# Mutating a nanobody against a bacterial PUA domain-containing protein

Target, a bacterial PUA domain-containing protein: MKGGKSLLPSGIKDVDGSFDAGEVVHCVDGRGMEFARGMVNYSSAEIKRIKGLKSSELEGVLGYKVYDEVIHRDNLVVL

Starting nanobody: QVQLVESGGGSVQPGESLRLSCQASGRSFSRLTMAWYRQAPGKQRELVARINPFGNTKYGDSAWGRFTISRDNTRNTVYLQMTSLNVEDTAVYYCNGQYNTIGNPSGGGDYWGRGTQVTVSS

Here is the predicted structure of the unmutated complex.
Amino acid sequence: MKGGKSLLPSGIKDVDGSFDAGEVVHCVDGRGMEFARGMVNYSSAEIKRIKGLKSSELEGVLGYKVYDEVIHRDNLVVL
Amino acid sequence: QVQLVESGGGSVQPGESLRLSCQASGRSFSRLTMAWYRQAPGKQRELVARINPFGNTKYGDSAWGRFTISRDNTRNTVYLQMTSLNVEDTAVYYCNGQYNTIGNPSGGGDYWGRGTQVTVSS
């Protein structure tokens, strides 16, 4: 399925592995199927803290917010 | 499951080079982020280098400028080319593979080799 939408924290159930902001990761659906890949704006550790939250809640959890999106649509390739 | 077997370790003199190899068995090598870690006696394990399936690399502070990580997905192998070795590089070097995912992951996908010894001494 093609999508032009960014990946927001609220669309993330979990994260596996260890990676820094700026790395490309696999986006997987509920069946474990990779449907996209993209460059993350936050590290795996940061994403574990903000998964499931609204973008407005990020600063309260992290102490900062630079991006609303975990992966911006311009840096997301739908497979 | 994935099994990882390191090779290429050994003893060298300061200033010399070594190339480590890590052969993966099993499915899914091409999806894994591959990495080299090392642990010297009395120290914590530290990242040396990693390379994801999409070409992104990261180097630990101790490796920057001297070591190069690469991978060959057709041979299911990751390499660490080490140059300008010094005694502080003496350690056991471990191959690691991780499936880095986001969204609805099902868990799993962290694999470790048993390590290969690198010893740098005059």
């Amino acid at each position: 399925m093609k999508g032009g939408k960014s990946l927001l924290p609220s669309g993330i159930k979990d994260v596996d592995g260890s990676f820094d902001a700026g790395e490309v990761v696999h986006c997987v659906d509920g069946r474990g199927m990779e449907f996209a890949r993209g460059m993350v704006n936050y590290s795996s550790a940061e994403i574990k803290r903000i998964k499931g939250l609204k973008s407005s809640e990020l600063e309260g959890v992290l102490g900062y917010k630079v991006y609303d999106e975990v992966i911006h649509r311009d840096n997301l390739v739908v497979l | 499951q994935v099994q990882l077997v390191e090779s290429g370790g050994g003893s060298v003199q300061p200033g010399e080079s070594l190339r480590l190899s890590c052969q993966a068995s099993g499915r899914s090598f091409s999806r894994l982020t591959m990495a080299w870690y090392r642990q010297a006696p009395g120290k914590q394990r530290e990242l040396v280098a990693r390379i994801n399936p999409f070409g992104n690399t990261k180097y630990g502070d101790s490796a920057w400028g001297r070591f190069t990580i690469s991978r060959d997905n057709t041979r299911n192998t990751v390499y660490l080319q080490m140059t300008s070795l010094n005694v502080e590089d003496t350690a056991v070097y471990y191959c690691n593979g991780q499936y880095n995912t986001i969204g609805n992951p099902s868990g799993g996908g962290d694999y470790w080799g048993r390590g290969t010894q690198v010893t740098v001494s005059s």

The site centers on the target's Gly22–Val28 strand and the loop before it. The nanobody's CDR3 loop makes backbone hydrogen bonds with both, while CDR2 supplies salt bridges and aromatic packing. Numbering runs sequentially along each chain, not by an antibody scheme.

All structures and binding outcomes here are computed rather than measured. Each design mutates the parent sequence, the best nanobody so far, and is compared with it.

## Design 1: Gln98Leu, Asn100Tyr

Binder Gln98 and Asn100 both hydrogen-bond to the target's Ser18 backbone. What happens with leucine and tyrosine?

Prediction: Predicted binding is much weaker, with no reliable pose. Lost hydrogen bonds or added bulk could be responsible.

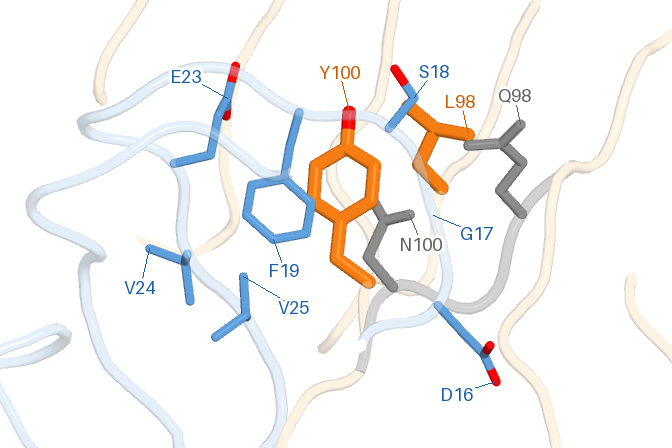
Gln98Leu and Asn100Tyr near target Ser18 and Phe19, with old side chains gray, new ones orange and target residues blue. Dashes in these pictures mark polar contacts in a single prediction; the text counts only contacts that most of the models share.

## Design 2: Thr101Ser, Asn104Gly

Binder Thr101 touches target Val28, and binder Asn104 lies against target Lys13, Asp29 and Gly30. What does shrinking both do?

Prediction: The pair is expected to enhance affinity and is carried forward. Both positions keep their backbone hydrogen bonds, and Ser101 also touches target His26. Glycine may let the loop settle more comfortably, though neither mutation is tested alone.

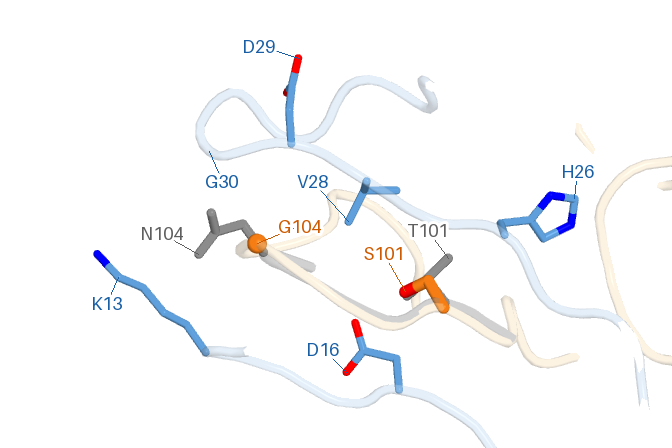
Thr101Ser and Asn104Gly near target His26, Val28 and Asp29.

## Design 3: Arg50Ala, Ser106Asp

Binder Arg50 forms salt bridges with target Asp20 and Glu23, while binder Ser106 hydrogen-bonds to target Asp16. How do alanine and aspartate fare?

Prediction: Predicted binding is sharply reduced, and no dependable complex emerges. Both mutations make the binder more negative, which probably suits this acidic surface poorly.

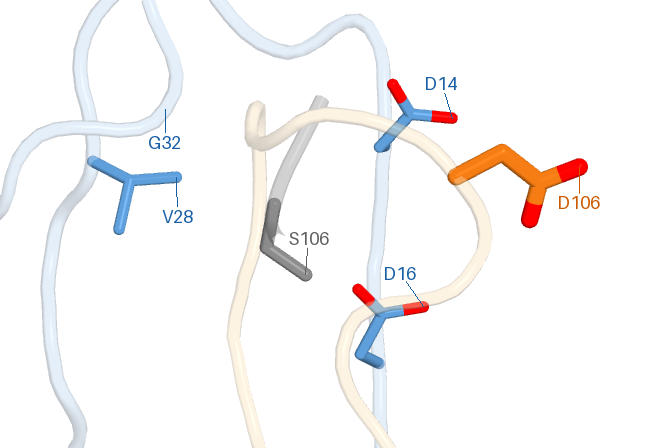
Ser106Asp, laid onto the parent's pose, near target Asp14 and Asp16.

## Design 4: Asn100Ala, Gly107Pro

Binder Asn100 contacts target Gly17, Ser18, Phe19 and His26, whereas binder Gly107 has no steady partner. What follows from alanine and proline?

Prediction: Predicted binding is stronger, and this becomes the parent sequence. Ala100 retains target Phe19 and His26, Pro107 grazes target Val28 and Gly32, and CDR2 gains contacts. A closer fit or a stiffer loop could explain the gain.

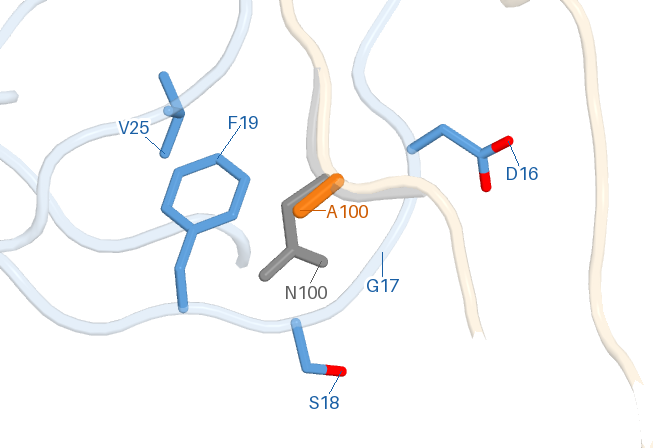
Asn100Ala near target Ser18 and Phe19.

## Design 5: Tyr99His, Ser101Arg

Binder Tyr99 and Ser101 both touch target His26, and the serine also meets target Asp16 and Val28. How do histidine and arginine compare?

Prediction: They are expected to reduce affinity. Arg101 gains a salt bridge to target Asp16, but His99 leaves target His26 and binder Ala100 loses target Phe19. The lost packing may outweigh the charge pair.

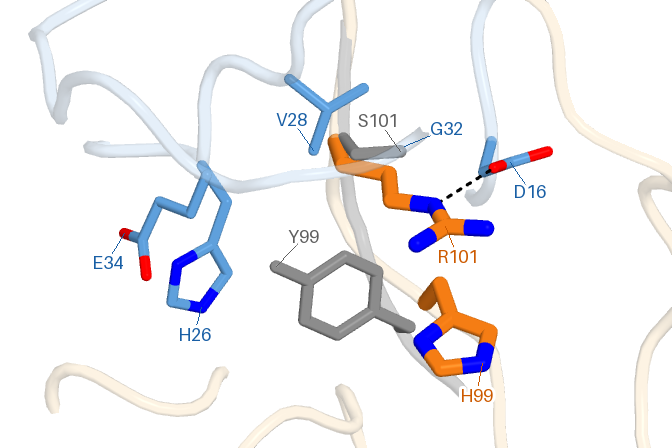
Tyr99His and Ser101Arg near target Asp16 and His26.

## Design 6: Gly108Ser

Binder Gly108 only brushes target Asp16. Does serine make a difference?

Prediction: Predicted binding is weaker. Ser108 finds no steady partner, and binder Ala100 loses target Phe19, perhaps through a shift in the loop.

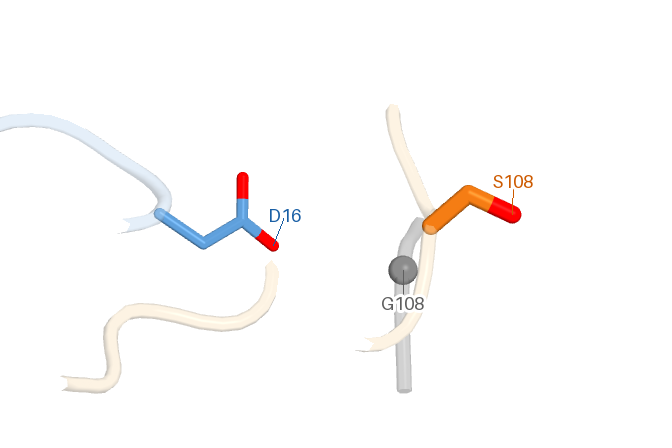
Gly108Ser near target Asp16.

## Design 7: Phe54Thr, Gly104Asn

Binder Phe54 rests on target Val24, Val25, His26 and Arg37, and binder Gly104 hydrogen-bonds to the target's Val28 backbone. What do threonine and a restored asparagine do?

Prediction: Expected affinity falls steeply, leaving no trustworthy pose. Threonine probably cannot cover the ring's patch, although losing glycine may also matter.

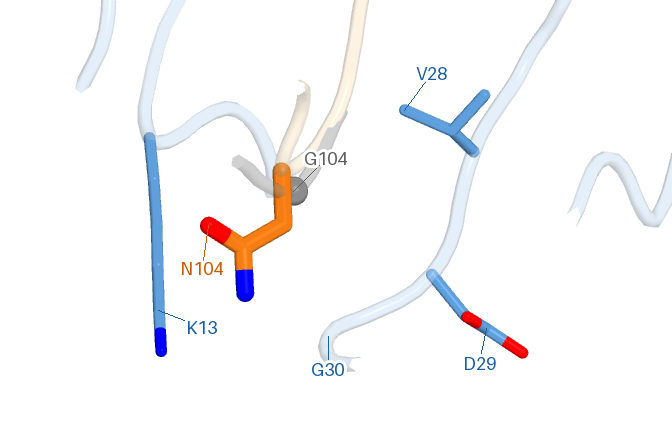
Gly104Asn near target Lys13, Val28 and Asp29.

## Design 8: Ser106Asp

Binder Ser106 now hydrogen-bonds to target Asp14 and Asp16. What does aspartate do alone?

Prediction: Predicted binding is far weaker, and the pose is uncertain. Repulsion between carboxylates is the likely cause, and could also account for design 3.

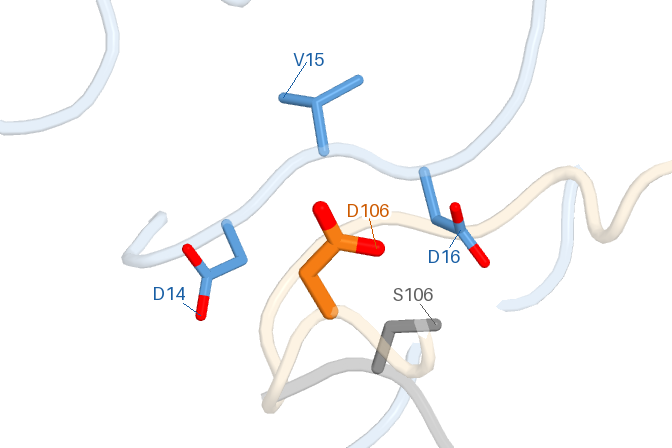
Ser106Asp near target Asp14, Val15 and Asp16.

## Design 9: Ile102Ala, Gly104Gln

Binder Ile102 sits among target Leu7, Val15, Phe19, Val25, Cys27 and Ile71, while binder Gly104 pairs with the target's Val28 backbone. What comes of alanine and glutamine?

Prediction: Together they are expected to reduce affinity greatly, and the binder cannot be placed reliably. Alanine may underfill the hydrophobic pocket, and glutamine may strain the loop.

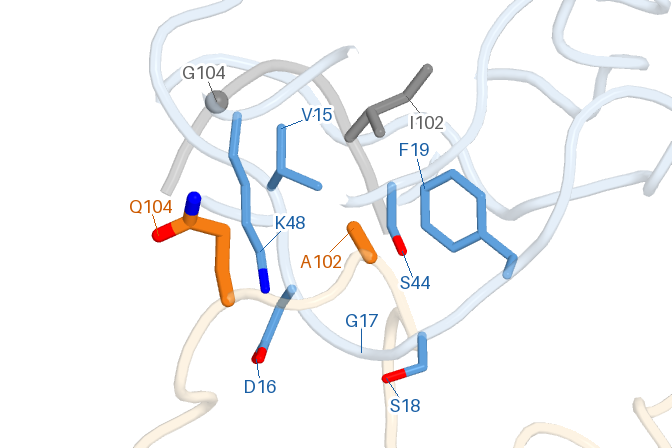
Ile102Ala and Gly104Gln, laid onto the parent's pose, with target Val15 and Phe19.

## Design 10: Ala100Tyr, Pro105Phe

Binder Ala100 and Pro105 touch target Phe19 and Gly30, respectively. How does the site take two aromatic rings?

Prediction: Predicted binding is greatly reduced. Tyr100 adds contacts with target Gly17, Ser18 and Val25, and Phe105 reaches target Arg31 and Gly32, but binder Arg50 and Asn52 lose hydrogen bonds. The extra bulk may displace CDR2.

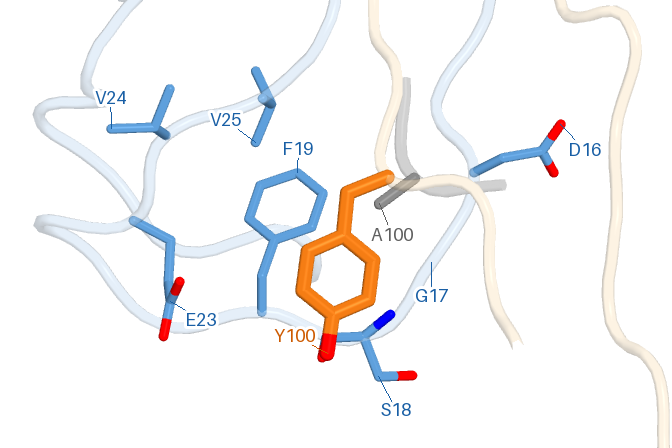
Ala100Tyr near target Ser18, Phe19 and Val25.

## Design 11: Asn56His, Gly103Lys

Binder Asn56 touches target Glu23 and hydrogen-bonds to the Val24 backbone, while binder Gly103 pairs with the backbone of target Lys13 and Asp14. What changes with histidine and lysine?

Prediction: Predicted binding is reduced. Lys103 reaches target Leu7, Gly11 and Phe35, but His56 lacks the Val24 bond and binder Ala100 loses target Phe19. Those losses plausibly dominate.

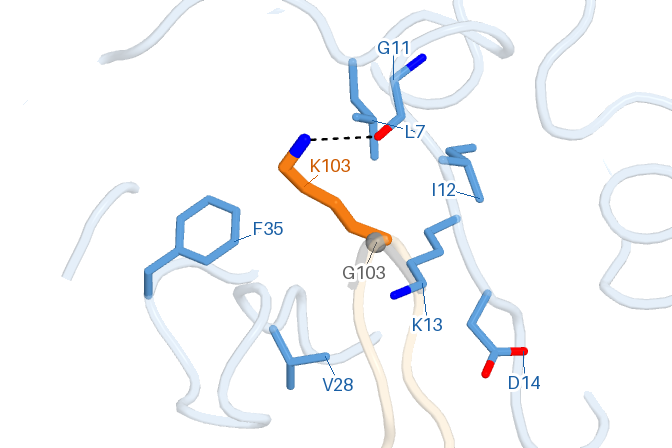
Gly103Lys near target Leu7, Gly11 and Phe35.

## Design 12: Phe54Tyr, Gly104Asn

Binder Phe54 covers target Val24 through His26 and Arg37, and binder Gly104 bonds to target Val28. What if tyrosine accompanies the asparagine?

Prediction: Much weaker binding is predicted, without a credible pose. Gly104Asn, shared with design 7, is a suspect, although the starting nanobody accommodates Asn104.

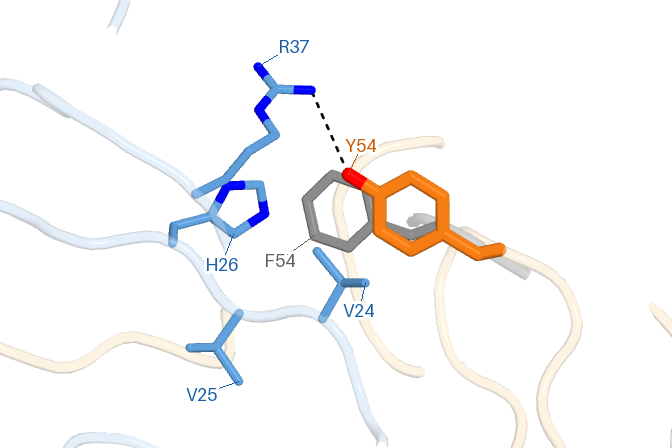
Phe54Tyr near target Val24, His26 and Arg37.

## Design 13: Phe54Tyr, Tyr99Pro

Binder Phe54 and Tyr99 both lean on target His26. What do tyrosine and proline bring?

Prediction: The pair is expected to reduce affinity sharply, and the pose is unresolved. Proline may distort the CDR3 backbone, or the added hydroxyl may fit poorly.

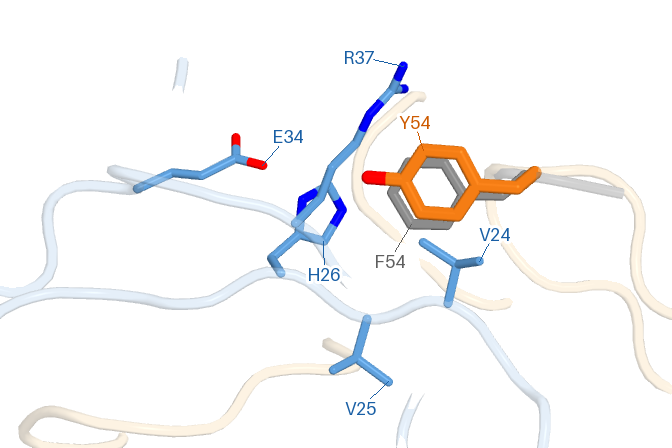
Phe54Tyr near target His26, Glu34 and Arg37.

## Design 14: Gly108Tyr

Binder Gly108 still makes only glancing contact with target Asp16. How does tyrosine fare?

Prediction: Predicted binding is improved, and Tyr108 joins the parent sequence. It has no steady target partner, and nearby changes are modest, including binder Pro107 settling against target Gly32. The contacts do not clearly explain the gain.

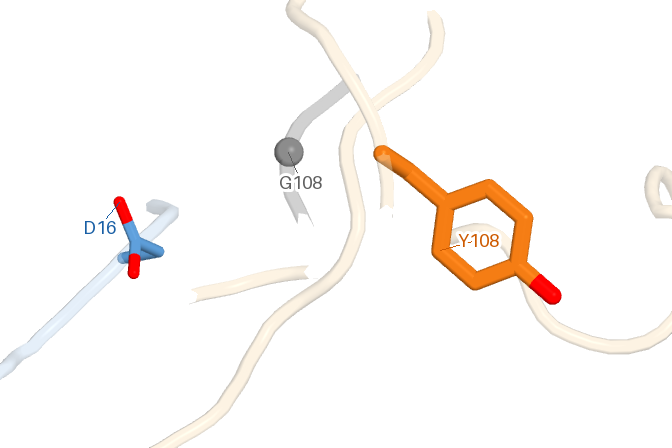
Gly108Tyr near target Asp16.

## Design 15: Gly104Ile, Pro105Met

Binder Gly104 bonds to target Val28, and binder Pro105 touches target Gly30. What is the effect of larger hydrophobic residues?

Prediction: Predicted binding is far weaker. Ile104 meets target Lys13, Asp29 and Gly30, and Met105 bonds to the Asp29 backbone, but binder Tyr99 loses target His26 and Val28. Replacing the glycine–proline pair may reshape the loop.

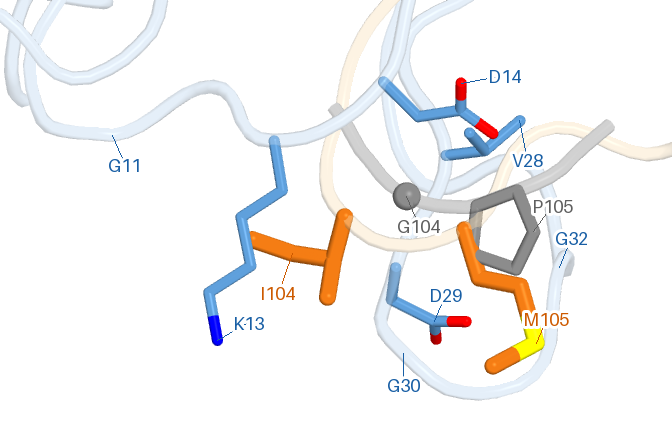
Gly104Ile and Pro105Met near target Lys13, Asp29 and Gly30.

## Design 16: Asn56Gln, Ile102Val

Binder Asn56 contacts target Glu23 and Val24, and binder Ile102 occupies the hydrophobic pocket. What if the first lengthens and the second shortens?

Prediction: The mutations are expected to enhance affinity, and both are kept. Gln56 hydrogen-bonds to the backbone of target Gly22 as well as Val24, while Val102 touches target Leu7, Val25 and Cys27. Glutamine's reach may help, but the two contributions cannot be separated.

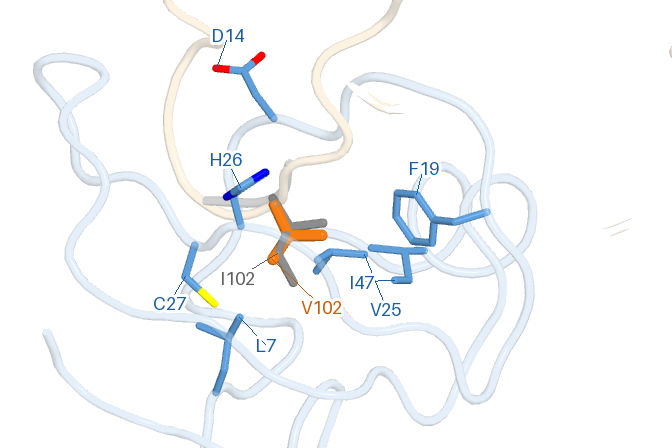
Ile102Val near target Leu7, Val25 and Cys27.

## What this target wants from a binder

Design 16 is the best overall, with far stronger predicted binding than the start. It carries Asn56Gln, Asn100Ala, Thr101Ser, Ile102Val, Asn104Gly, Gly107Pro and Gly108Tyr.

Final nanobody: QVQLVESGGGSVQPGESLRLSCQASGRSFSRLTMAWYRQAPGKQRELVARINPFGQTKYGDSAWGRFTISRDNTRNTVYLQMTSLNVEDTAVYYCNGQYASVGGPSPYGDYWGRGTQVTVSS

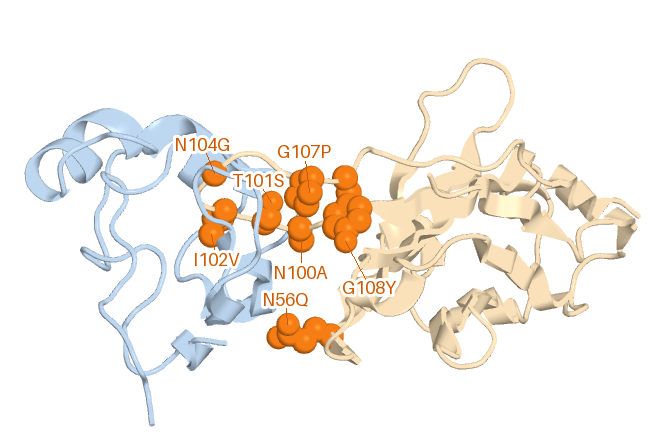
The final complex, with the target pale blue, the binder pale orange and mutated side chains as orange spheres.

The predictions favor a CDR3 whose residues 100–104 pair with the target's backbone. They prefer small residues at binder positions 100, 101, 103 and 104, a branched hydrophobic side chain at 102, and prolines at 105 and 107, although most of this evidence comes from paired mutations. Tyrosine is favored at 99, against target His26, and for unclear reasons at 108.

In CDR2, the favored designs keep Phe54 for packing, an amide at 56 for hydrogen bonds to the target's backbone, and Arg50 and Lys58 for salt bridges.

The predictions disfavor aspartate at binder position 106, beside target Asp14 and Asp16, and designs that add bulk at 100 or 103–105, even when that bulk makes new contacts.